Q: The target is the pyruvate dehydrogenase complex repressor: MSSAFPPLEPRGSVLGDEVYQLLGQAIIDGTLAPGQRLRDQDLAADLGVSRTPVREALQRLEFSGVVEVLPARFTRVSAPTDKSQSDLFELVGYLMGITLHMSLARCDDETHARLVGEADTLVAASLADDYEALIAASIDFFTQLTFASGNTAVLKFMREAQIAIRRNLRAWRPGVACPIHRSDLYQQFRDAVARRDATTGEAVLREIHGLGRAAAETVDG
The starting design is an 86-residue minibinder: DDDSDTDSDADDAPIFAMLDNPEKAFAFDYLMQKVFKALPELAGGQPPTLSLKSRIRRRVVKKFARNPELTLEEALATARKVLAEN

Predicted starting complex, target first:
């Protein structure tokens, strides 16, 4: 018998989300290299899906900036530029400060203890002068921070932004060159998180990221 | 319509609910990030294909949608089962 409600079919949107995450991960890990042409029919064949979810996924990746589309010319993995990376790092640094305020005010004691443990990992990575570990710990910390925020708008935004962030974060370096000073700042950050002191934590985080420096301090002549 | 009339629809309902919940969707993405990071080692060092990643994700999402407490170890066990299949 026909139904007044068509069956719930997860095809387009579920599959588009799956393709989005899969292609995003392939861009992050270099399986799909910067400048590599992306053809929806080839990707669809590789994944055993129709071209529709592939096009949907490529549109989402274009919005995040990791895929570029020139209609009638090409679709390809974008190549990061110094400017695109620095602009993204600036945005992420400010967003992390905002998210810290929401998270430390709201999180329960179990979540808070987990955040402190993740901050300990940041300190350890900085002391080891191991940038790969520091970047990995930063991703884990900010992922946990996003969860702790309890803010659905932040969760939705970060879910869409994470591919671009993770792709570019490999090039990120703290704005503080001295390893001793850098590690002292990470210790101060960890202590601020432990105290639920979002104001101090944000200020320290901005210094770690080199935020708010006046251009006149660096170029004046 | 000519076999299990409700079971396949019931199997997909938890996935739709998960995608509509920003917290669960974000948690699932983070879990899969960790699974895929471990995948080259599980696969004997060979770079995994997009097809393999797709099969693993499809298996894990069904489990996660029914149990958002799914651990990384349980997700990795699922990935190993997929790797063992032809």
């Amino acid at each position: 018998m026909s139904s007044a409600f068509p069956p719930l079919e997860p095809r387009g949107s579920v599959l588009g989300d799956e393709v989005y995450q899969l292609l995003g991960q392939a861009i992050i890990d270099g399986t799909l290299a910067p400048g590599q042409r992306l053809r929806d029919q080839d990707l669809a064949a590789d994944l055993g899906v129709s071209r529709t979810p592939v096009r949907e996924a490529l549109q989402r990746l274009e919005f995040s900036g990791v895929v570029e589309v020139l209609p009638a010319r090409f679709t390809r993995v974008s190549a990061p530029t110094d400017k695109s990376q620095s602009d993204l790092f600036e945005l992420v640094g400010y967003l992390m400060g905002i998210t810290l305020h929401m998270s430390l005010a709201r999180c329960d004691d179990e979540t808070h203890a987990r955040l402190v443990g993740e901050a300990d990992t940041l300190v350890a990575a900085s002391l080891a002068d191991d940038y790969e570990a520091l970047i990995a710990a930063s991703i884990d910390f900010f992922t946990q921070l996003t969860f702790a925020s309890g803010n659905t708008a932040v969760l939705k935004f970060m879910r869409e932004a994470q591919i671009a962030i993770r792709r570019n974060l490999r090039a990120w370096r703290p704005g503080v060159a001295c390893p001793i000073h850098r590690s002292d700042l990470y210790q101060q950050f960890r202590d601020a998180v432990a105290r639920r002191d979002a104001t101090t934590g944000e200020a320290v985080l901005r210094e770690i990221h080199g935020l708010g420096r006046a251009a006149a301090e660096t170029v004046d002549g | 319509d000519d076999d299990s009339d409700t079971d396949s629809d019931a199997d997909d309902a938890p996935i739709f609910a998960m995608l509509d919940n920003p917290e669960k969707a974000f948690a699932f993405d983070y879990l899969m990030q960790k699974v895929f990071k471990a995948l080259p080692e599980l696969a004997g060092g060979q770079p995994p294909t997009l097809s393999l990643k797709s099969r693993i994700r499809r298996r894990v999402v069904k489990k996660f949608a029914r149990n958002p407490e799914l651990t990384l170890e349980e997700a990795l066990a699922t990935a190993r089962k997929v790797l063992a299949e032809n």
Where do they meet?

A: On a mostly helical surface of the target. Binder helix 1 lies against target P10 and V14. Helix 2 sets F26 among target T143, T146, F147, L155, M158 and R159, with polar contacts alongside. Helix 3 brings arginines to the target's acidic D17 and E18. Every structure and effect on binding described here comes from computation, not experiment.

Q: The first candidate combines binder substitutions P22->Q and E23->I. Is their effect on affinity enhancing, neutral or detrimental?

A: Neutral, by prediction, so the starting design stays. In helix 2, P22 rests against target T152, L155 and K156, whereas glutamine only grazes K156. At position 23, isoleucine trades glutamate's contact with target F147 for one with L155, another hydrophobic side chain.

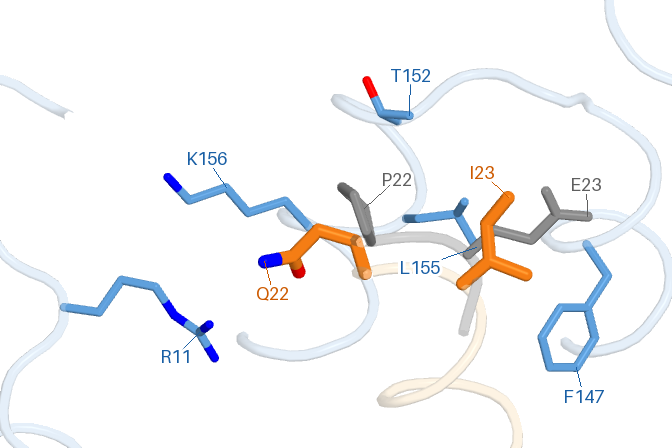
P22->Q and E23->I near target F147, T152, L155 and K156, with old side chains gray, new ones orange and target residues blue. Dashes in these pictures mark polar contacts in a single prediction; the text goes by what most predictions agree on, which may be fewer bonds.

Q: True or false: P22->Q alone costs the binder some of its binding.

A: False; binding is predicted to hold, though the substitution is not kept. Glutamine only brushes target L155 and R159, so proline's closer packing appears dispensable.

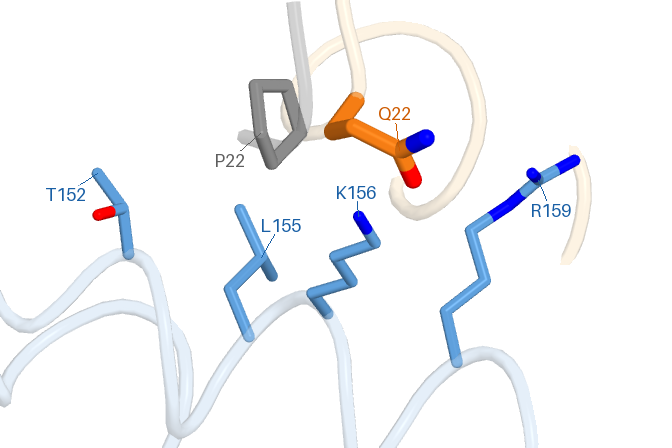
P22->Q beside target T152, L155, K156 and R159.

Q: How would you describe the impact of R57->E on binding?

A: Negative, the prediction says, so R57 stays. This helix 3 arginine forms a salt bridge with target D17 and lies against E18 and Q21, albeit near the positive R159. Glutamate loses the bridge and puts a negative charge beside target E18. Repulsion from that acidic patch is a likely cause.

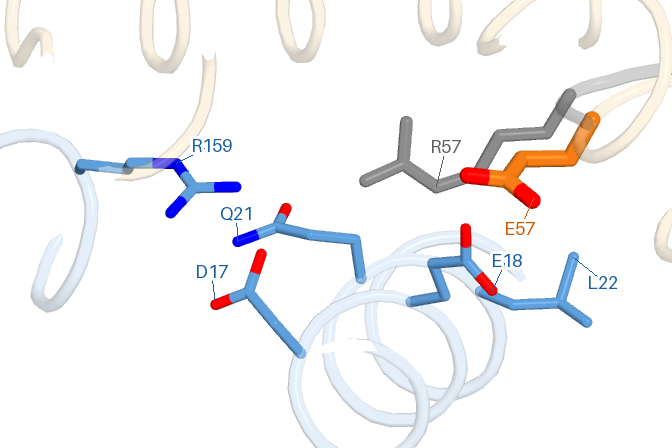
R57->E with target D17, E18, Q21 and R159.

Q: Does D29->W favor or disfavor binding?

A: It is predicted to disfavor binding and is dropped. From helix 2, D29 makes a salt bridge with target R159 and hydrogen bonds with Q21 and Q162. Tryptophan leans on target Q162 and R166 instead, and that packing probably cannot replace a small acid's polar network.

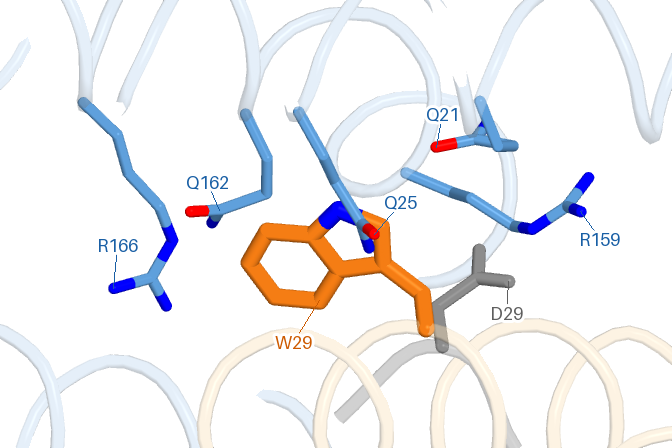
D29->W among target Q21, R159, Q162 and R166.

Q: True or false: the R58->H candidate binds less tightly than the best design so far.

A: False; computed binding is roughly equal, and the starting design stands. In helix 3, R58 forms a salt bridge with target E18, which the shorter, mostly uncharged histidine hardly reaches. Binder R57 also loses its bridge to target D17, suggesting that neither pairing is essential.

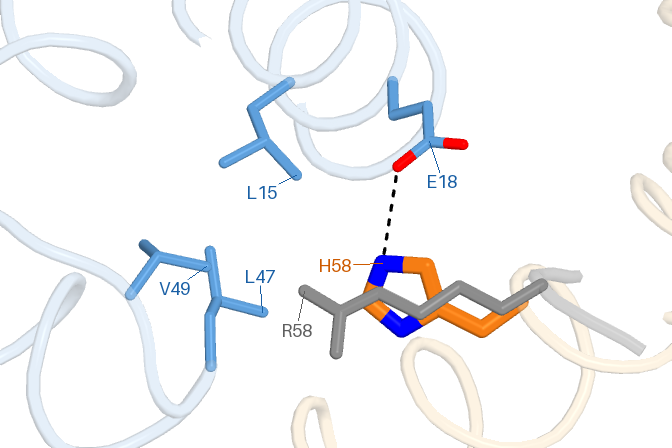
R58->H near target L15, E18, L47 and V49.

Q: Does A25->I together with D29->G give the target a stronger partner?

A: No, a far weaker one by prediction, and both are discarded. Originally A25 touches target R159, while D29 bonds to target Q21, R159 and Q162. This candidate cannot be placed reliably on the target, so its contacts are unknown. Glycine removes the acidic group and may loosen helix 2, and isoleucine may crowd the site, but their shares cannot be separated.

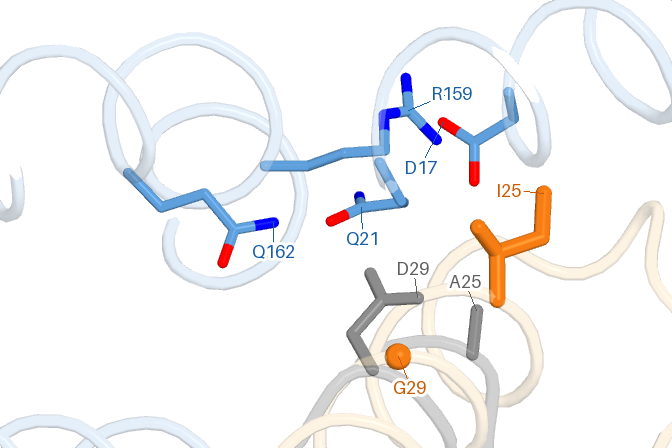
A25->I and D29->G with target D17, Q21, R159 and Q162.

Q: Classify A25->Y: enhancing, neutral or detrimental for affinity?

A: Detrimental, as modelled, so alanine stays. Tyrosine keeps the contact with target R159 and adds a hydrogen bond to Q21, but binder D29 loses its own bond to that glutamine and its packing against that arginine. The large ring seems to compete with D29, outweighing contacts gained elsewhere.

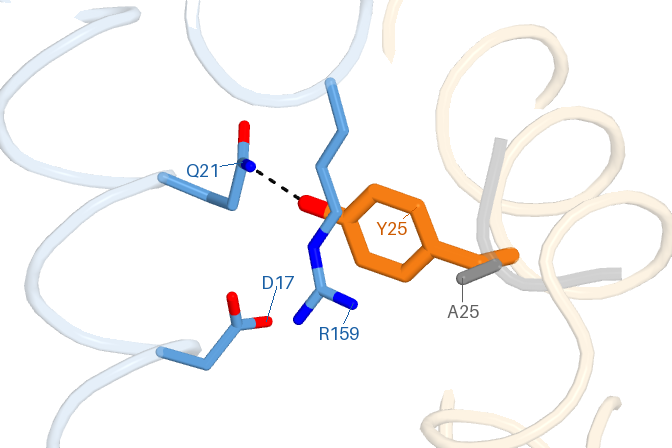
A25->Y beside target D17, Q21 and R159.

Q: True or false: A27->L would cost some binding.

A: False; binding is expected to be retained, and the best design so far is unchanged. Alanine and leucine both touch target F147 from helix 2, so the extra hydrophobic bulk apparently finds little more to do.

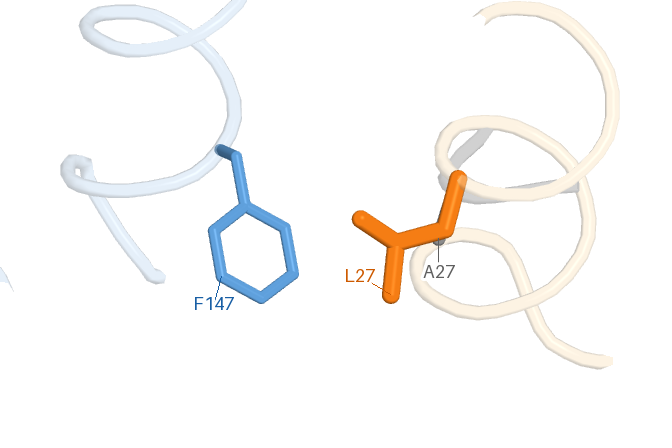
A27->L next to target F147.

Q: What impact does F16->D have on binding?

A: A positive one, according to the prediction, and this candidate becomes the best design so far. In helix 1, phenylalanine lies against target P10 and V14, while aspartate keeps only V14. Binder I15 also loses contact with target V14, and binder D29 its hydrogen bond to target Q162. These losses do not explain the improvement, though the aromatic ring is evidently unnecessary.

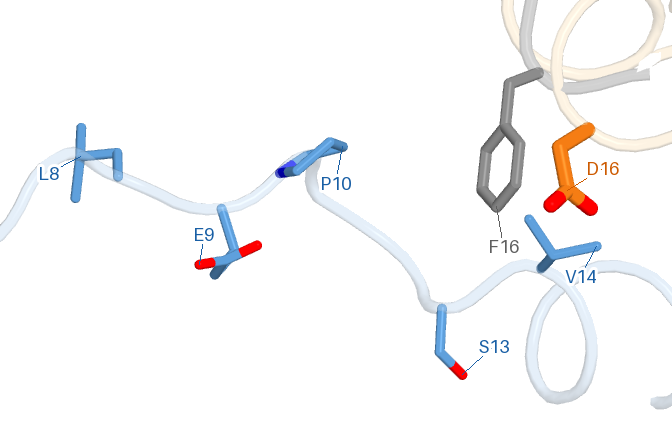
F16->D near target P10, S13 and V14.

Q: On that background, comment on whether D12->I with D16->Q favors or disfavors binding.

A: The pair favors binding in the model, and both carry forward. Also in helix 1, D12 has no lasting target contact, whereas isoleucine covers the nonpolar target P10 and V14. Glutamine at 16 still touches target V14 and adds a hydrogen bond to S13. Binder I15 and D29 regain their lost contacts too. Both new side chains plausibly suit their surroundings, but neither can take the credit alone.

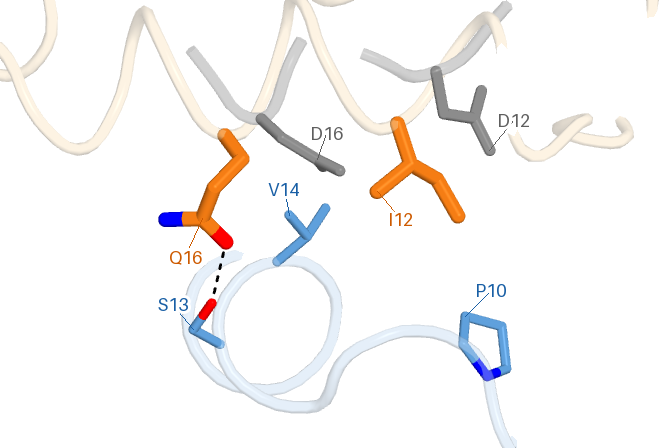
D12->I and D16->Q against target P10, S13 and V14.

Q: True or false: adding D7->Y makes the best design so far bind less tightly.

A: False; it is predicted to bind far more tightly, and Y7 is kept. Aspartate in this binder loop makes no consistent contact with the target. With tyrosine, the backbone hydrogen-bonds to target R11, and the residue packs against L15 and E18 and hydrogen-bonds to E18. A ring tipped with a hydroxyl probably suits this partly nonpolar, partly acidic patch much better than another negative charge does.

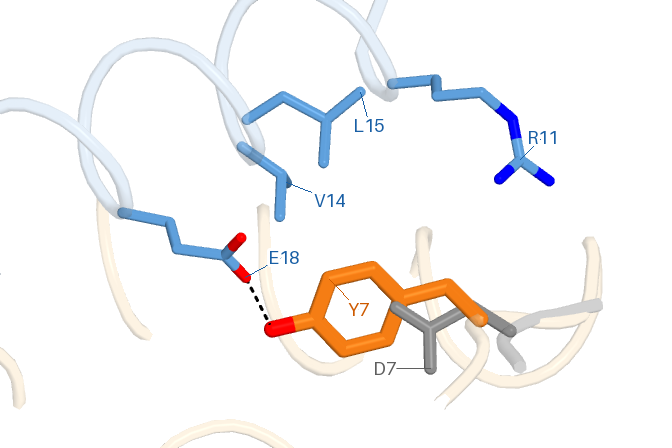
D7->Y among target R11, V14, L15 and E18.

Q: Does S54->R give the target a stronger partner than that design?

A: No, an equivalent one by prediction, so serine stays. From helix 3, S54 only skims target E18, L22 and L47. Arginine stretches along both leucines and hydrogen-bonds to the backbone of target L47. The cost of immobilizing a long, flexible side chain may cancel that gain.

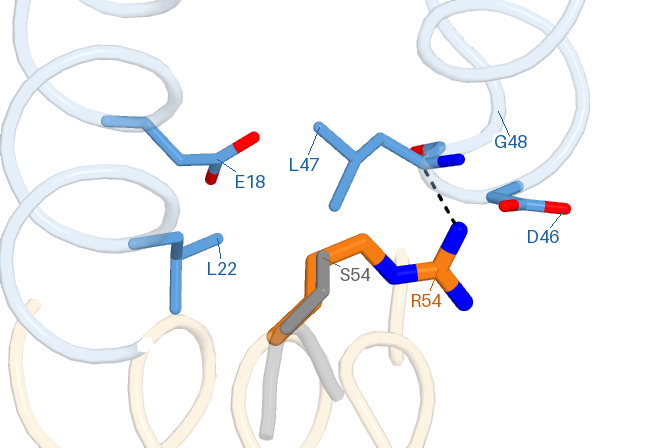
S54->R near target E18, L22 and L47.

Q: Is K34->G enhancing, neutral or detrimental for affinity?

A: Neutral, as computed, and it is not adopted. K34 in helix 2 scarcely reaches target D140, and glycine has no stable contact, so there seems to be little interaction to lose.

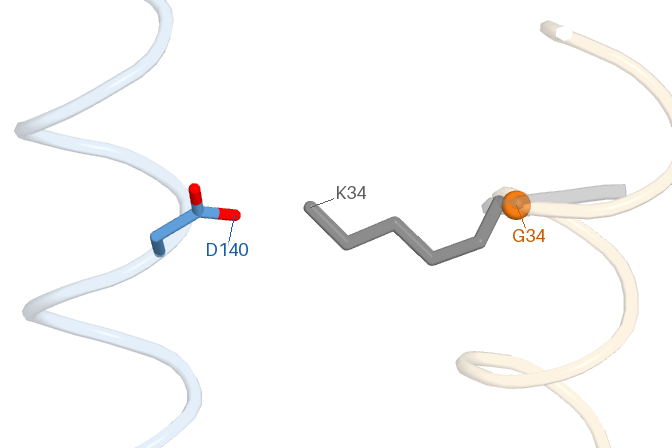
K34->G with target D140.

Q: True or false: L50->W plus R57->Y would cost the binder some binding.

A: False; predicted binding is about the same, and neither helix 3 substitution is kept. L50 sits at the fringe of a largely hydrophobic patch, where tryptophan settles against target L22, L23, A26, L32, D46 and L47. Tyrosine at 57 rests on target E18 and Q21, giving up both the salt bridge to D17 and the like-charge encounter with R159. The substitutions may offset each other, or each may matter little.

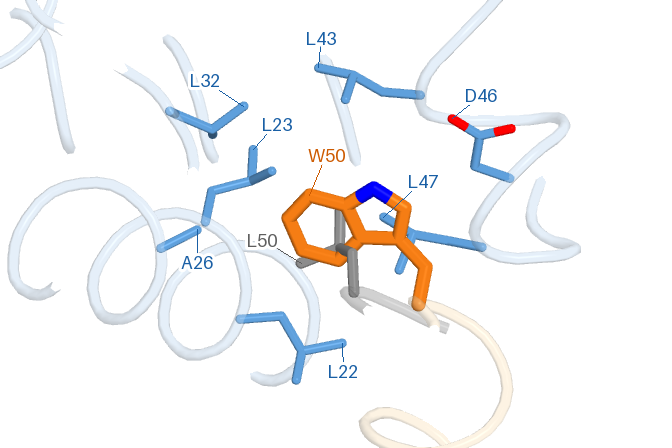
L50->W among target L22, L23, A26, L32, D46 and L47.

Q: How would you describe the impact of Y7->D combined with R57->Y?

A: Negative, by prediction, so both are set aside. Aspartate at 7 retains the backbone hydrogen bond to target R11 but loses the packing against L15 and E18 and the hydrogen bond to E18. Y57 again touches target E18 and Q21 without a bridge to D17. Losing Y7 is the likelier cause, given its large effect when introduced alone, although R57->Y may contribute.

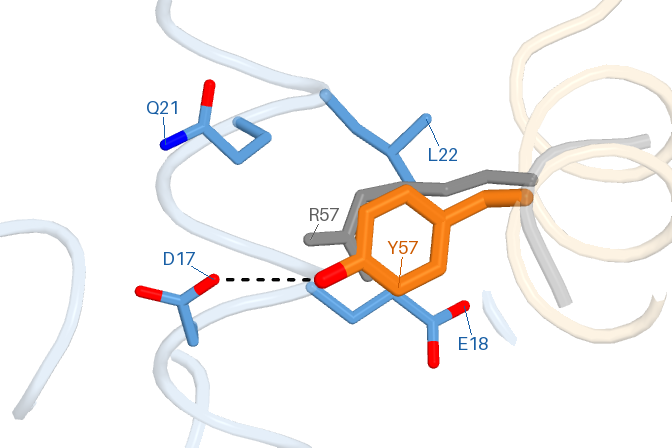
R57->Y beside target D17, E18, Q21 and L22.

Q: Does Y30->R favor or disfavor binding?

A: It is expected to do neither, and Y30 remains. This helix 2 tyrosine hydrogen-bonds to target D140 and lies against T143. Arginine meets the same partners, now with a salt bridge to D140, so either side chain appears able to fill the role.

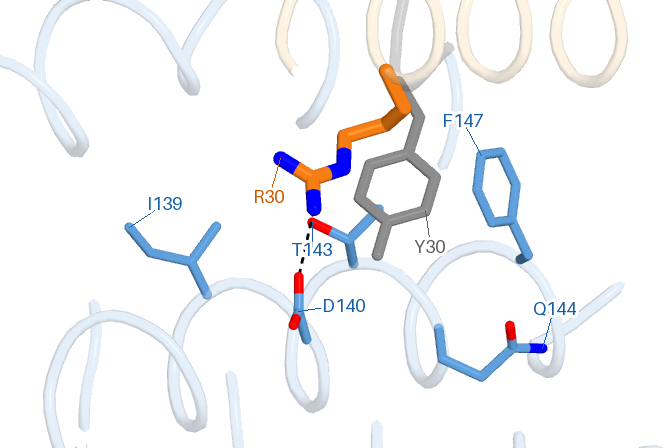
Y30->R near target D140 and T143.

Q: True or false: the candidate with L19->E and S54->N binds less tightly than the best design so far.

A: True, it is modelled as binding less tightly and is not kept. L19 in helix 1 rests against target V14 and D17. Glutamate keeps both contacts but brings its negative charge close to that aspartate. Asparagine at 54 turns serine's glancing contacts with target E18, L22 and L47 into packing and hydrogen-bonds to E18. Repulsion at position 19 is a plausible explanation, but neither substitution appears alone.

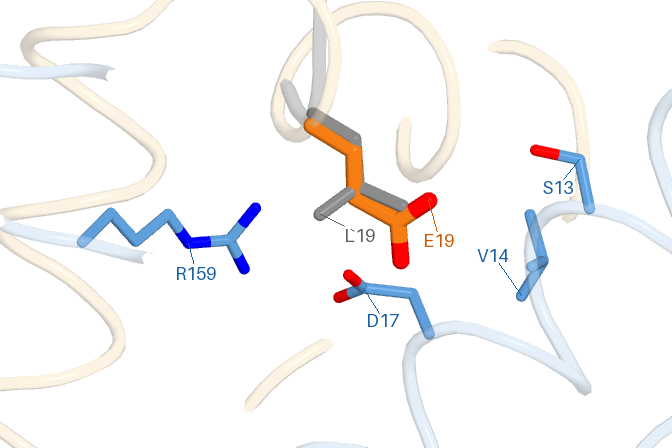
L19->E with target S13, V14, D17 and R159.

Q: Which design is best overall?

A: The one carrying D7->Y, D12->I and F16->Q, which has a confidently modelled interface and is predicted to bind far better than the start: DDDSDTYSDADIAPIQAMLDNPEKAFAFDYLMQKVFKALPELAGGQPPTLSLKSRIRRRVVKKFARNPELTLEEALATARKVLAEN

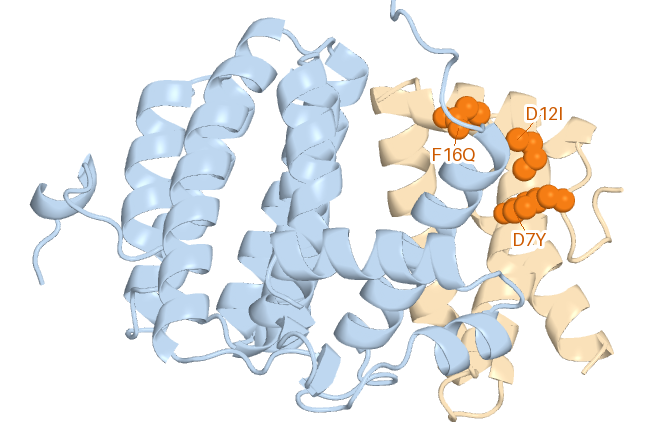
The whole final complex, with the target pale blue, the binder pale orange and side chains that differ from the start as orange spheres.

Q: What does this target want from a binder?

A: The predictions favor engaging the target's R11 to E18 stretch. The clearest gain comes from tyrosine at binder position 7, which both packs and hydrogen-bonds there. Hydrophobic I12 and polar Q16 are favored as a pair over target P10, S13 and V14.

On helix 2, they favor a small residue at 25 and aspartate at 29, facing target Q21, R159 and Q162. Position 30 accepts tyrosine or arginine as a partner for target D140. Binder F26 packs broadly around target F147, L155 and M158, although no candidate tests its importance. On helix 3, arginine at 57 suits the acidic patch, while 58 also accepts histidine.

The predictions argue against a large ring at 25, tryptophan at 29, isoleucine at 25 paired with glycine at 29, and negative charge near target D17 and E18, at binder position 57 and probably 19. Larger side chains at 27 and 54, or at 50 alongside Y57, bring no predicted gain, so added contact alone is not enough.